The target is a 3-hydroxylacyl-ACP dehydratase from Ottowia, possibly just one domain of the protein. The binding site combines an exposed β-strand with a neighbouring helix and the loops around them.

Target sequence: MSADTVFDAAAGQGRDWIAARIPHQGRMCLLDRVDRMSATESVCSAISHTDADNPLREGGRLGAACGIEYAAQAMALHGALAAQARQVPAPTMGFLVSVRSVALHVPRLDDVPGRLTVQARSDADNGDHSVYTFAISAEDGRPLVDGRAVVMLDAAPLVSS

Starting design, a 69-residue minibinder: MNLSEKLYLEYIKILFRFVEEEWEKKSEDDDIETVDVDIEDIEFNDEQKEEFKKILKEFLEYIKKEKKV

A model of the two together, with the target as the first chain:
């Protein structure tokens, strides 16, 4: 199977397919569908922001910074597919160590109507860290959260004390 | 929700809380349109530092266990 075939096969896949490929299980799997996938970009959609039992809610609110976790799951899926295309083991769950150029265009996500679009573009992968540019937008195209994230792919060094 | 998921959730909530706090500070100034947050730059008190180390260590053990054949 070619590398492009691995990524192309993801388009149109639903929540169960996504959950099988990332460590986020049950209610922690926030994504609903893969809209597009390539070697450099993951575009997914989500409907979980309106769920009253969304585990990220605090005080009944899903704050806008929580969109970063939506992006992180799109990144995790992309990383798993990239590993598959390279015929290597999928990385362990990544760990957000830095977010840069973050803009919160709304105060909260739980009152945004319609599906969210979750975009993550891979900017760099140096083996230990991955850098992605991300954007969360409303169904009508309104920007909600965007920025850049640095994900540590192997967090074992962080636990040495 | 199992223990490792609870600890991961605590970690990302701490991070996102700092992002929102920095955003509120910057948006009041009107000069700043974005914020940057590195986990190493967050000023944790001693209790938070120990909680972070514990969360990360337990999370990594969970991942190792779940990824074994």
């Amino acid at each position: 199977m070619s590398a492009d075939t691995v990524f192309d096969a993801a388009a149109g896949q639903g929540r169960d397919w996504i959950a099988a490929r990332i460590p986020h299980q049950g209610r922690m799997c926030l994504l609903d569908r893969v809209d597009r996938m390539s070697a450099t970009e993951s575009v997914c959609s989500a409907i979980s922001h309106t769920d009253a039992d969304n585990p990220l809610r605090e005080g009944g609110r899903l704050g806008a910074a929580c969109g970063i976790e939506y992006a992180a799951q799109a990144m995790a899926l992309h990383g798993a597919l990239a590993a598959q295309a390279r015929q290597v083991p999928a990385p362990t769950m990544g760990f957000l160590v830095s977010v840069r150029s973050v803009a919160l265009h709304v105060p909260r996500l739980d009152d945004v109507p319609g599906r969210l679009t979750v975009q993550a573009r891979s900017d760099a992968d140096n083996g230990d860290h991955s850098v992605y540019t991300f954007a969360i937008s409303a169904e009508d195209g309104r920007p909600l959260v965007d920025g850049r994230a640095v994900v540590m792919l192997d967090a074992a060094p962080l636990v040495s004390s | 929700m199992n223990l490792s998921e609870k600890l991961y959730l605590e970690y990302i909530k701490i991070l996102f809380r700092f992002v929102e706090e920095e955003w509120e500070k910057k948006s009041e100034d009107d000069d700043i349109e974005t914020v940057d947050v590195d986990i190493e730059d967050i000023e944790f008190n001693d209790e938070q530092k120990e909680e972070f180390k514990k969360i990360l260590k337990e999370f990594l053990e969970y991942i190792k266990k779940e990824k074994k054949v």

The binder lays its first helix across the target's Ala65, Ile68, Glu69 and Leu96, and pairs a short strand with the target backbone from Val97 to Val102. All structures and effects described here come from computer prediction rather than experiment. Each mutant is compared with the reference, meaning the best design so far.

L15F with L56F is predicted to improve binding greatly. Binder Leu15 reaches only target Leu96, whereas Phe15 extends along Leu96, Val97, Ser98 and Val99, so the larger ring plausibly covers the strand better. Binder position 56 gives up its contacts with target Phe95, Leu158 and Val159. That makes L15F the likelier cause, though it is not tested alone. This mutant becomes the reference.

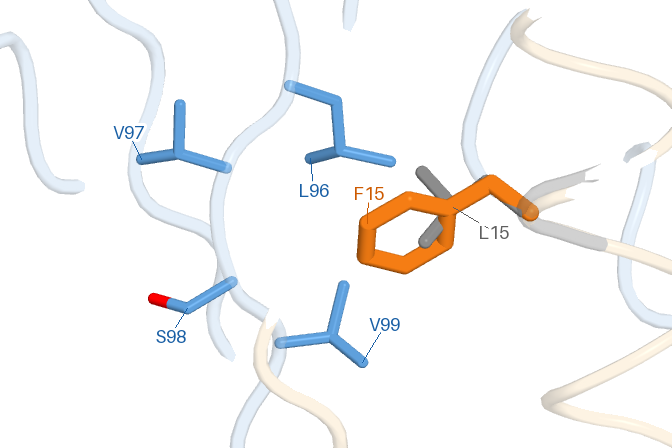
L15F beside target Leu96, Val97, Ser98 and Val99, with the old side chain gray, the new one orange and target residues blue. Throughout, dashed lines are the polar contacts of just the one model drawn; the text goes by what most predictions agree on, which may be fewer bonds.

L9H with V37A comes out far behind in the prediction. Binder Ala37 keeps its backbone hydrogen bond to target Val99 but loses the side-chain contact, and the more polar His9 no longer touches target Leu56. Either loss of hydrophobic contact could be responsible.

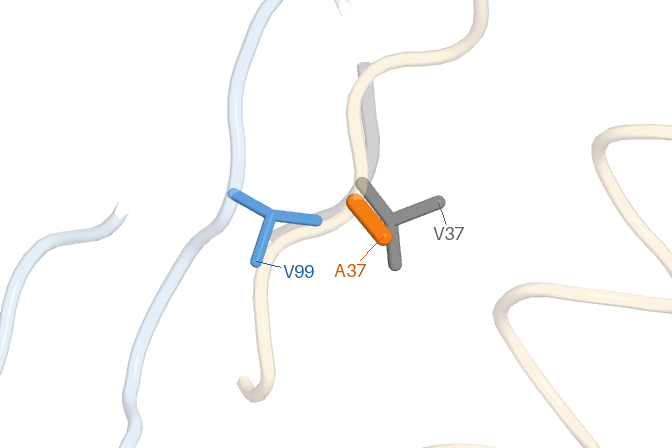
V37A beside target Val99.

I39V with I55A is expected to hurt. Binder Val39 still bonds to and rests against target Val97, but Ala55 loses the isoleucine's contact with target Phe95. Uncovering that ring may be the cost.

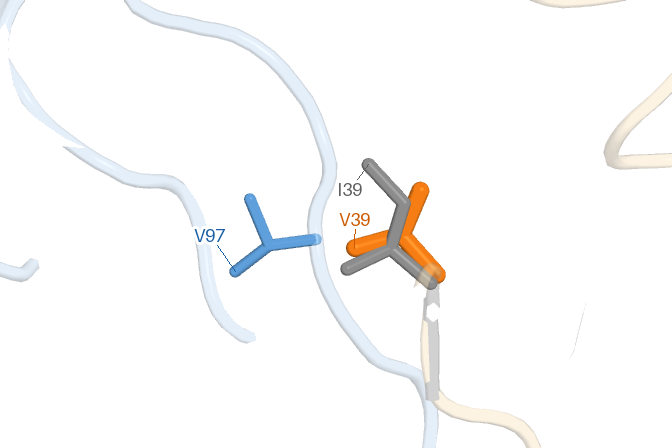
I39V beside target Val97.

Y8S with E66D is predicted to be tolerated, with no real change. Binder Tyr8 touches target Met28, Met93 and Phe95 and hydrogen-bonds to Glu69, while serine only grazes Met93. Binder position 66 has no steady contact either way. The contacts do not explain why so much can go for so little cost. The reference stays.

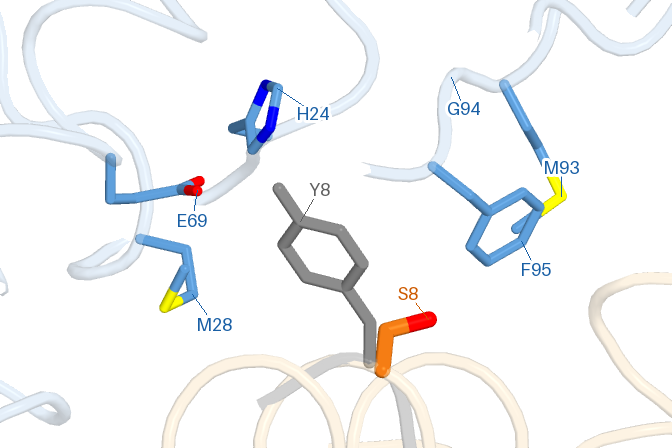
Y8S amid target His24, Met28, Glu69, Met93, Gly94 and Phe95.

R17I with I39Q is much less likely to bind, by the model. The binder loses the Arg17 salt bridge to target Glu58, although its Lys13 picks one up. Gln39 keeps the backbone bond to target Val97 but puts a polar amide against a hydrophobic side chain, probably a poor match.

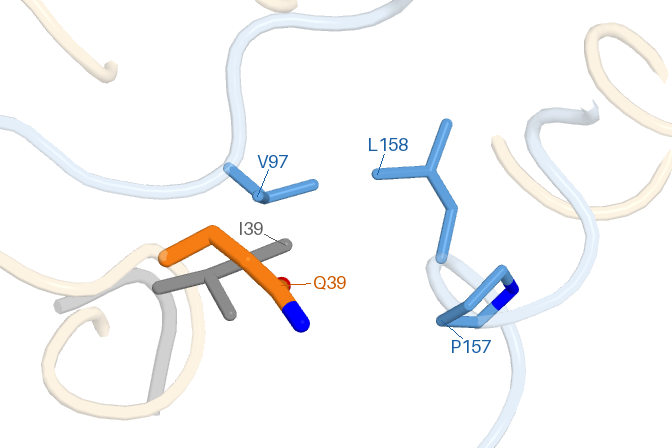
I39Q near target Val97, Pro157 and Leu158.

F16Y with E20I is predicted to be very damaging. Binder Tyr16 keeps the phenylalanine's contacts and adds hydrogen bonds to target Glu69. Ile20, however, loses the glutamate's salt bridge to target Arg61 and its hydrogen bonds to the backbone of Ala64 and Ala65. A carboxylate suits the exposed NH groups at the start of a helix, so I suspect E20I, though burying the new hydroxyl could also cost something.

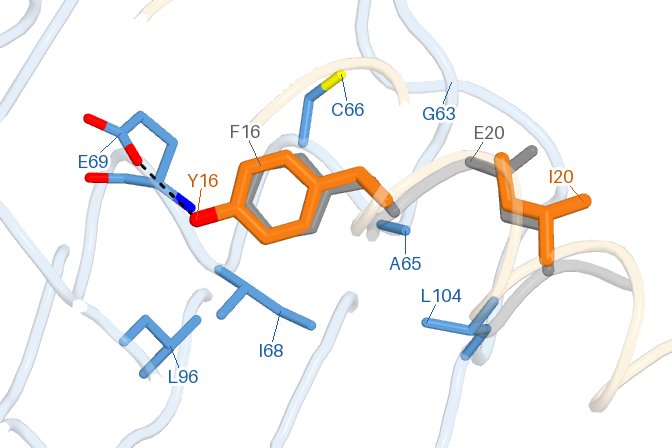
F16Y and E20I with target Gly63, Ala65, Cys66, Ile68, Glu69, Leu96 and Leu104.

F15M with V37I is predicted to impair binding severely. Binder Met15 falls back to touching only target Leu96, much like the original leucine, which supports the case for a ring here. Ile37 keeps its contacts with target Val99 and adds a hydrogen bond to Arg100, but its extra bulk cannot be cleared of blame.

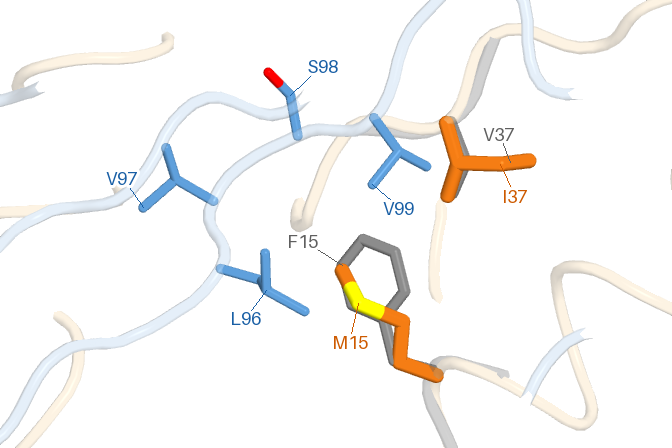
V37I and F15M along target Leu96, Val97, Ser98 and Val99.

I12K with D38Y is expected to hurt badly. Binder Lys12 forms a salt bridge with target Glu69 but leaves target Leu56, and the binder's Tyr8 loses its own hold on Glu69. Tyr38 replaces the aspartate's salt bridge to target Arg100 with a hydrogen bond and surface contact. A new ion pair may not repay the cost of pulling lysine out of water into a partly hydrophobic spot.

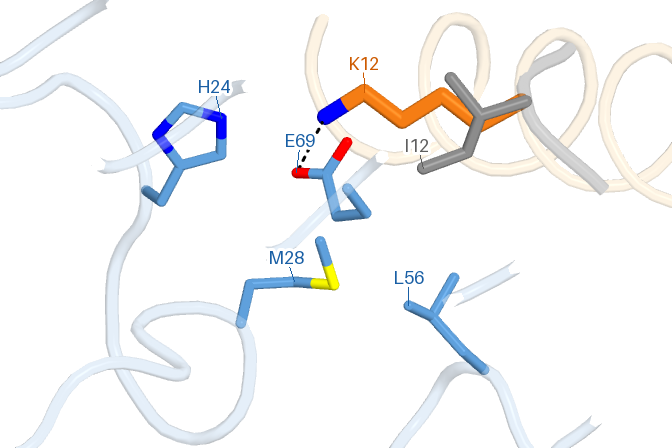
I12K among target His24, Met28, Leu56 and Glu69.

V35I with I39P falls far behind in the prediction. Binder Ile35 meets target Ser101 and Val102 just as valine does. Pro39, which has no backbone NH, loses the hydrogen bond to target Val97 and hardly touches it. Fraying at this end of the strand pairing is the natural explanation.

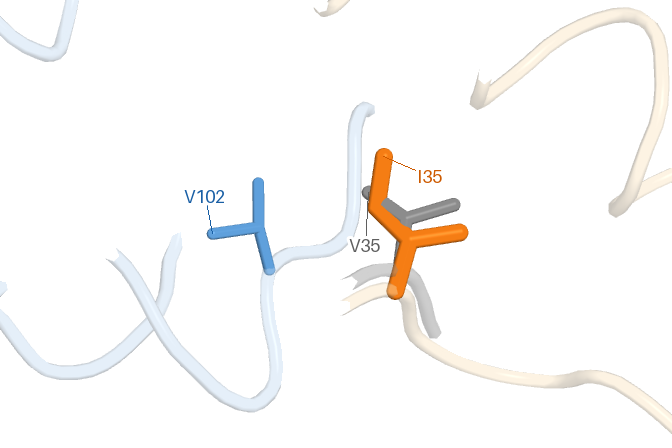
V35I beside target Val102.

Y11L with K13V is far less likely to bind, according to the model. Binder Leu11 lies against target Phe95 but cannot make the tyrosine's hydrogen bond to the Leu96 backbone. Val13 likewise loses the lysine's bond to the backbone of target Pro55. Both polar tips probably help hold the helix in place.

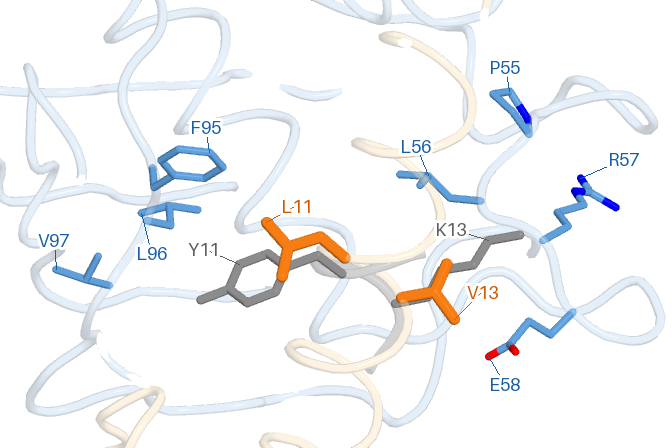
K13V and Y11L with target Pro55, Leu56, Arg57, Glu58, Phe95, Leu96 and Val97.

E33L with V37M is predicted to be strongly damaging. Binder position 33 only brushes target Val102 and Ala103 in either form. Met37 keeps the backbone bond to target Val99 but loses the side-chain contact, and binder Phe15 slips off target Val97. A long, flexible chain seems to fit here less well than compact valine.

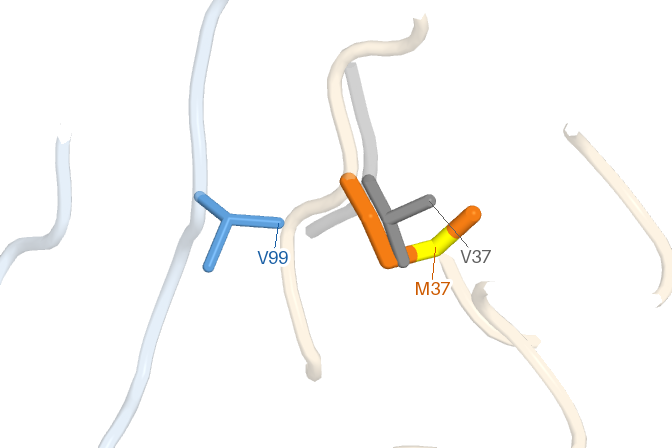
V37M beside target Val99.

M1L with E66L comes out behind in the prediction. Binder Leu1 sits closer against target Met28 and Leu66 grazes target Pro23, while binder Phe15 loses touch with target Ser98. These small shifts offer no clear explanation.

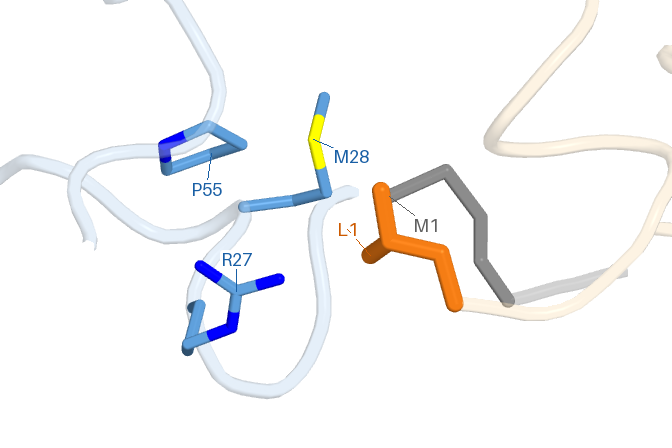
M1L near target Arg27, Met28 and Pro55.

Y11F with V35G is predicted to impair binding sharply, and the binder shifts on the target. Without its hydroxyl, binder Phe11 loses the bond to the target's Leu96 backbone. Gly35 loses the backbone pairing with target Ser101 and Val102, plausibly because glycine is too flexible to hold a strand well.

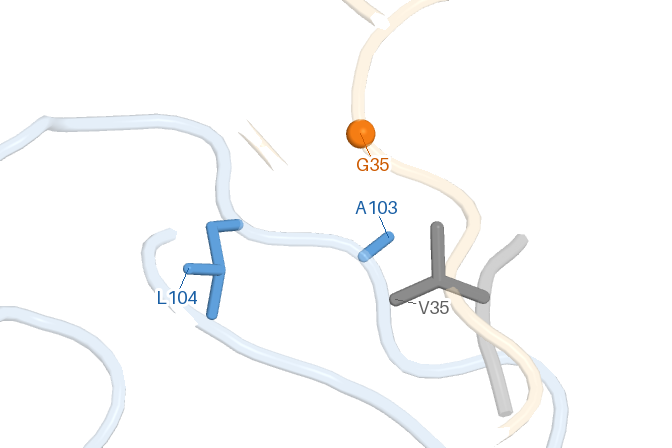
V35G near target Ala103 and Leu104, with the old binder laid onto the new pose.

S4T with E28K is predicted to be advantageous. Binder Thr4 lightly touches target Leu158 and Val159, where serine has no steady contact, and binder Lys57 gains a contact with target Asp154. Binder position 28 stays clear of the target. The effect may be indirect, since these contacts explain little. Both mutations carry forward in the new reference.

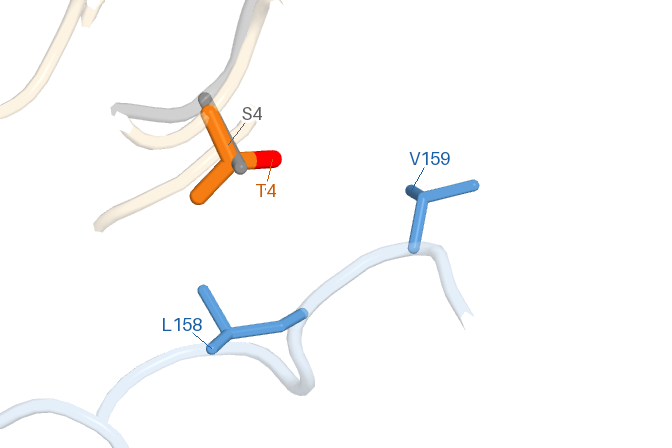
S4T beside target Leu158 and Val159.

With S27V and D29V, the prediction is essentially unchanged. Neither binder position contacts the target steadily before or after, so the added hydrophobic groups have no partner. The reference is kept.

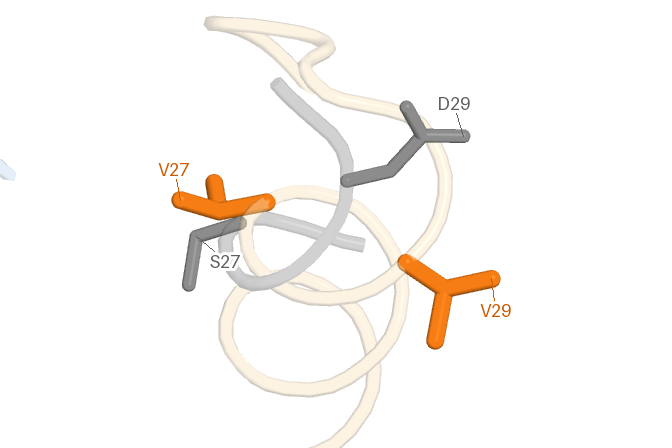
S27V and D29V, with no target residue close enough to draw.

I12V with V37T is expected to hurt. The shorter binder Val12 only just reaches target Leu56 and Glu69. Thr37 has valine's shape and keeps the backbone bond to target Val99, but loses the side-chain contact, perhaps because a hydroxyl replaces a methyl.

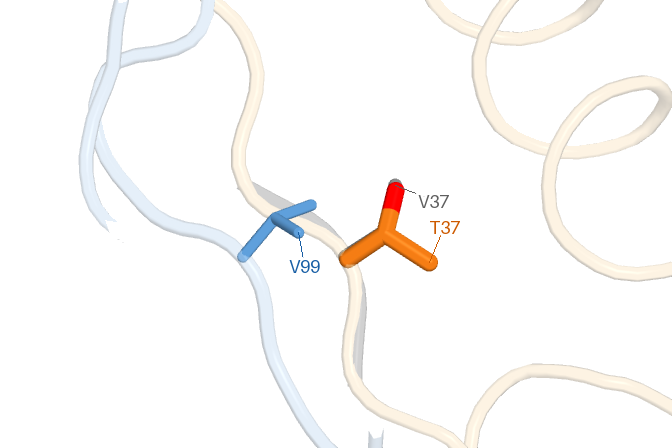
V37T beside target Val99.

F16L with D31V comes out about level in the prediction. Binder Leu16 still covers target Ala65, Cys66 and Ile68, giving up Glu69, and binder position 31 is away from the interface. Hydrophobic bulk at 16 appears sufficient without a ring. Neither mutation is carried forward.

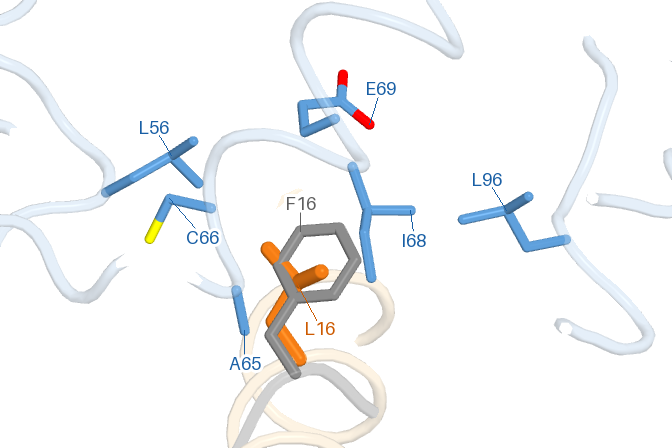
F16L among target Leu56, Ala65, Cys66, Ile68, Glu69 and Leu96.

D38F with I39L is expected to hurt a great deal. Binder Phe38 lies against target Ser98 and Arg100 but loses the aspartate's hydrogen bond and salt bridge to them. Leu39 keeps its contacts with target Val97, while binder Phe15 and Val37 lose theirs with Val97 and Val99 respectively. Both the missing charge and a disturbed fit could contribute.

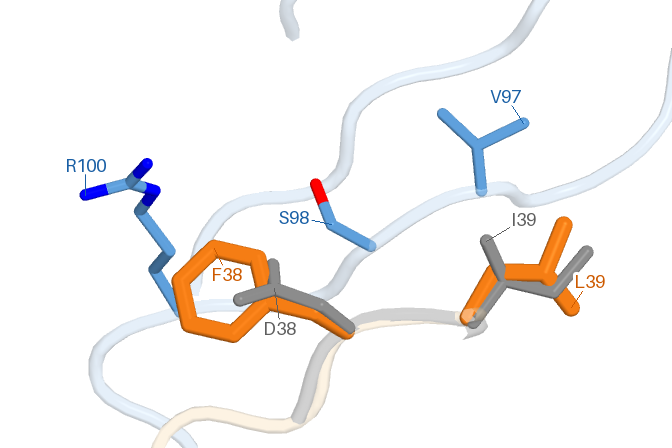
D38F and I39L with target Val97, Ser98 and Arg100.

The best design overall carries S4T, L15F, E28K and L56F. It is predicted to be far more likely to bind than the start, and its interface is modelled with confidence. In this structure binder Phe56 does find partners, in target Phe95, Val97 and Met152, so it may share the credit with Phe15.

Final design: MNLTEKLYLEYIKIFFRFVEEEWEKKSKDDDIETVDVDIEDIEFNDEQKEEFKKIFKEFLEYIKKEKKV

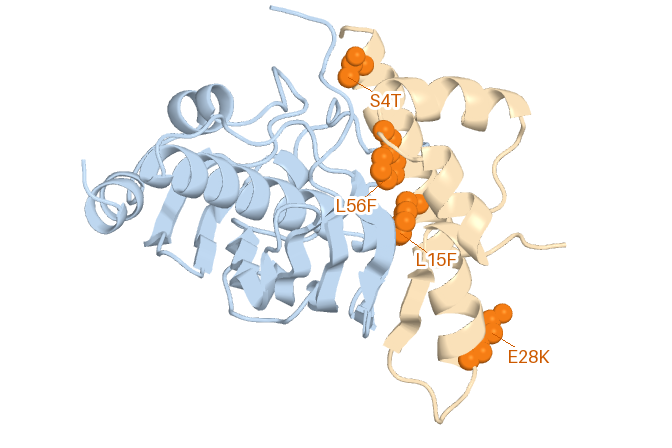
The final complex, with the target pale blue, the binder pale orange and side chains that differ from the start as orange spheres.

Since the mutations all come in pairs, single-position preferences are inferences. The predictions favor a binder strand paired with target Val97 to Val102, using β-branched hydrophobic residues at binder Val35, Val37 and Ile39, with Asp38 facing target Arg100. On the binder's helix they favor phenylalanine at 15 over target Leu96 to Val99, isoleucine at 12, and phenylalanine or leucine at 16. Binder Ile55 and Phe56 add hydrophobic cover around target Phe95.

The polar groups worth keeping on the binder are Tyr11 and Lys13 for the target backbone, Arg17 for target Glu58, and Glu20 for target Arg61 and the start of the target helix. Binder positions 8, 27, 29 and 31 look permissive. The predictions argue against proline or glycine in the paired segment, replacing binder Val37 or Ile39, and trading those polar groups for hydrophobic ones.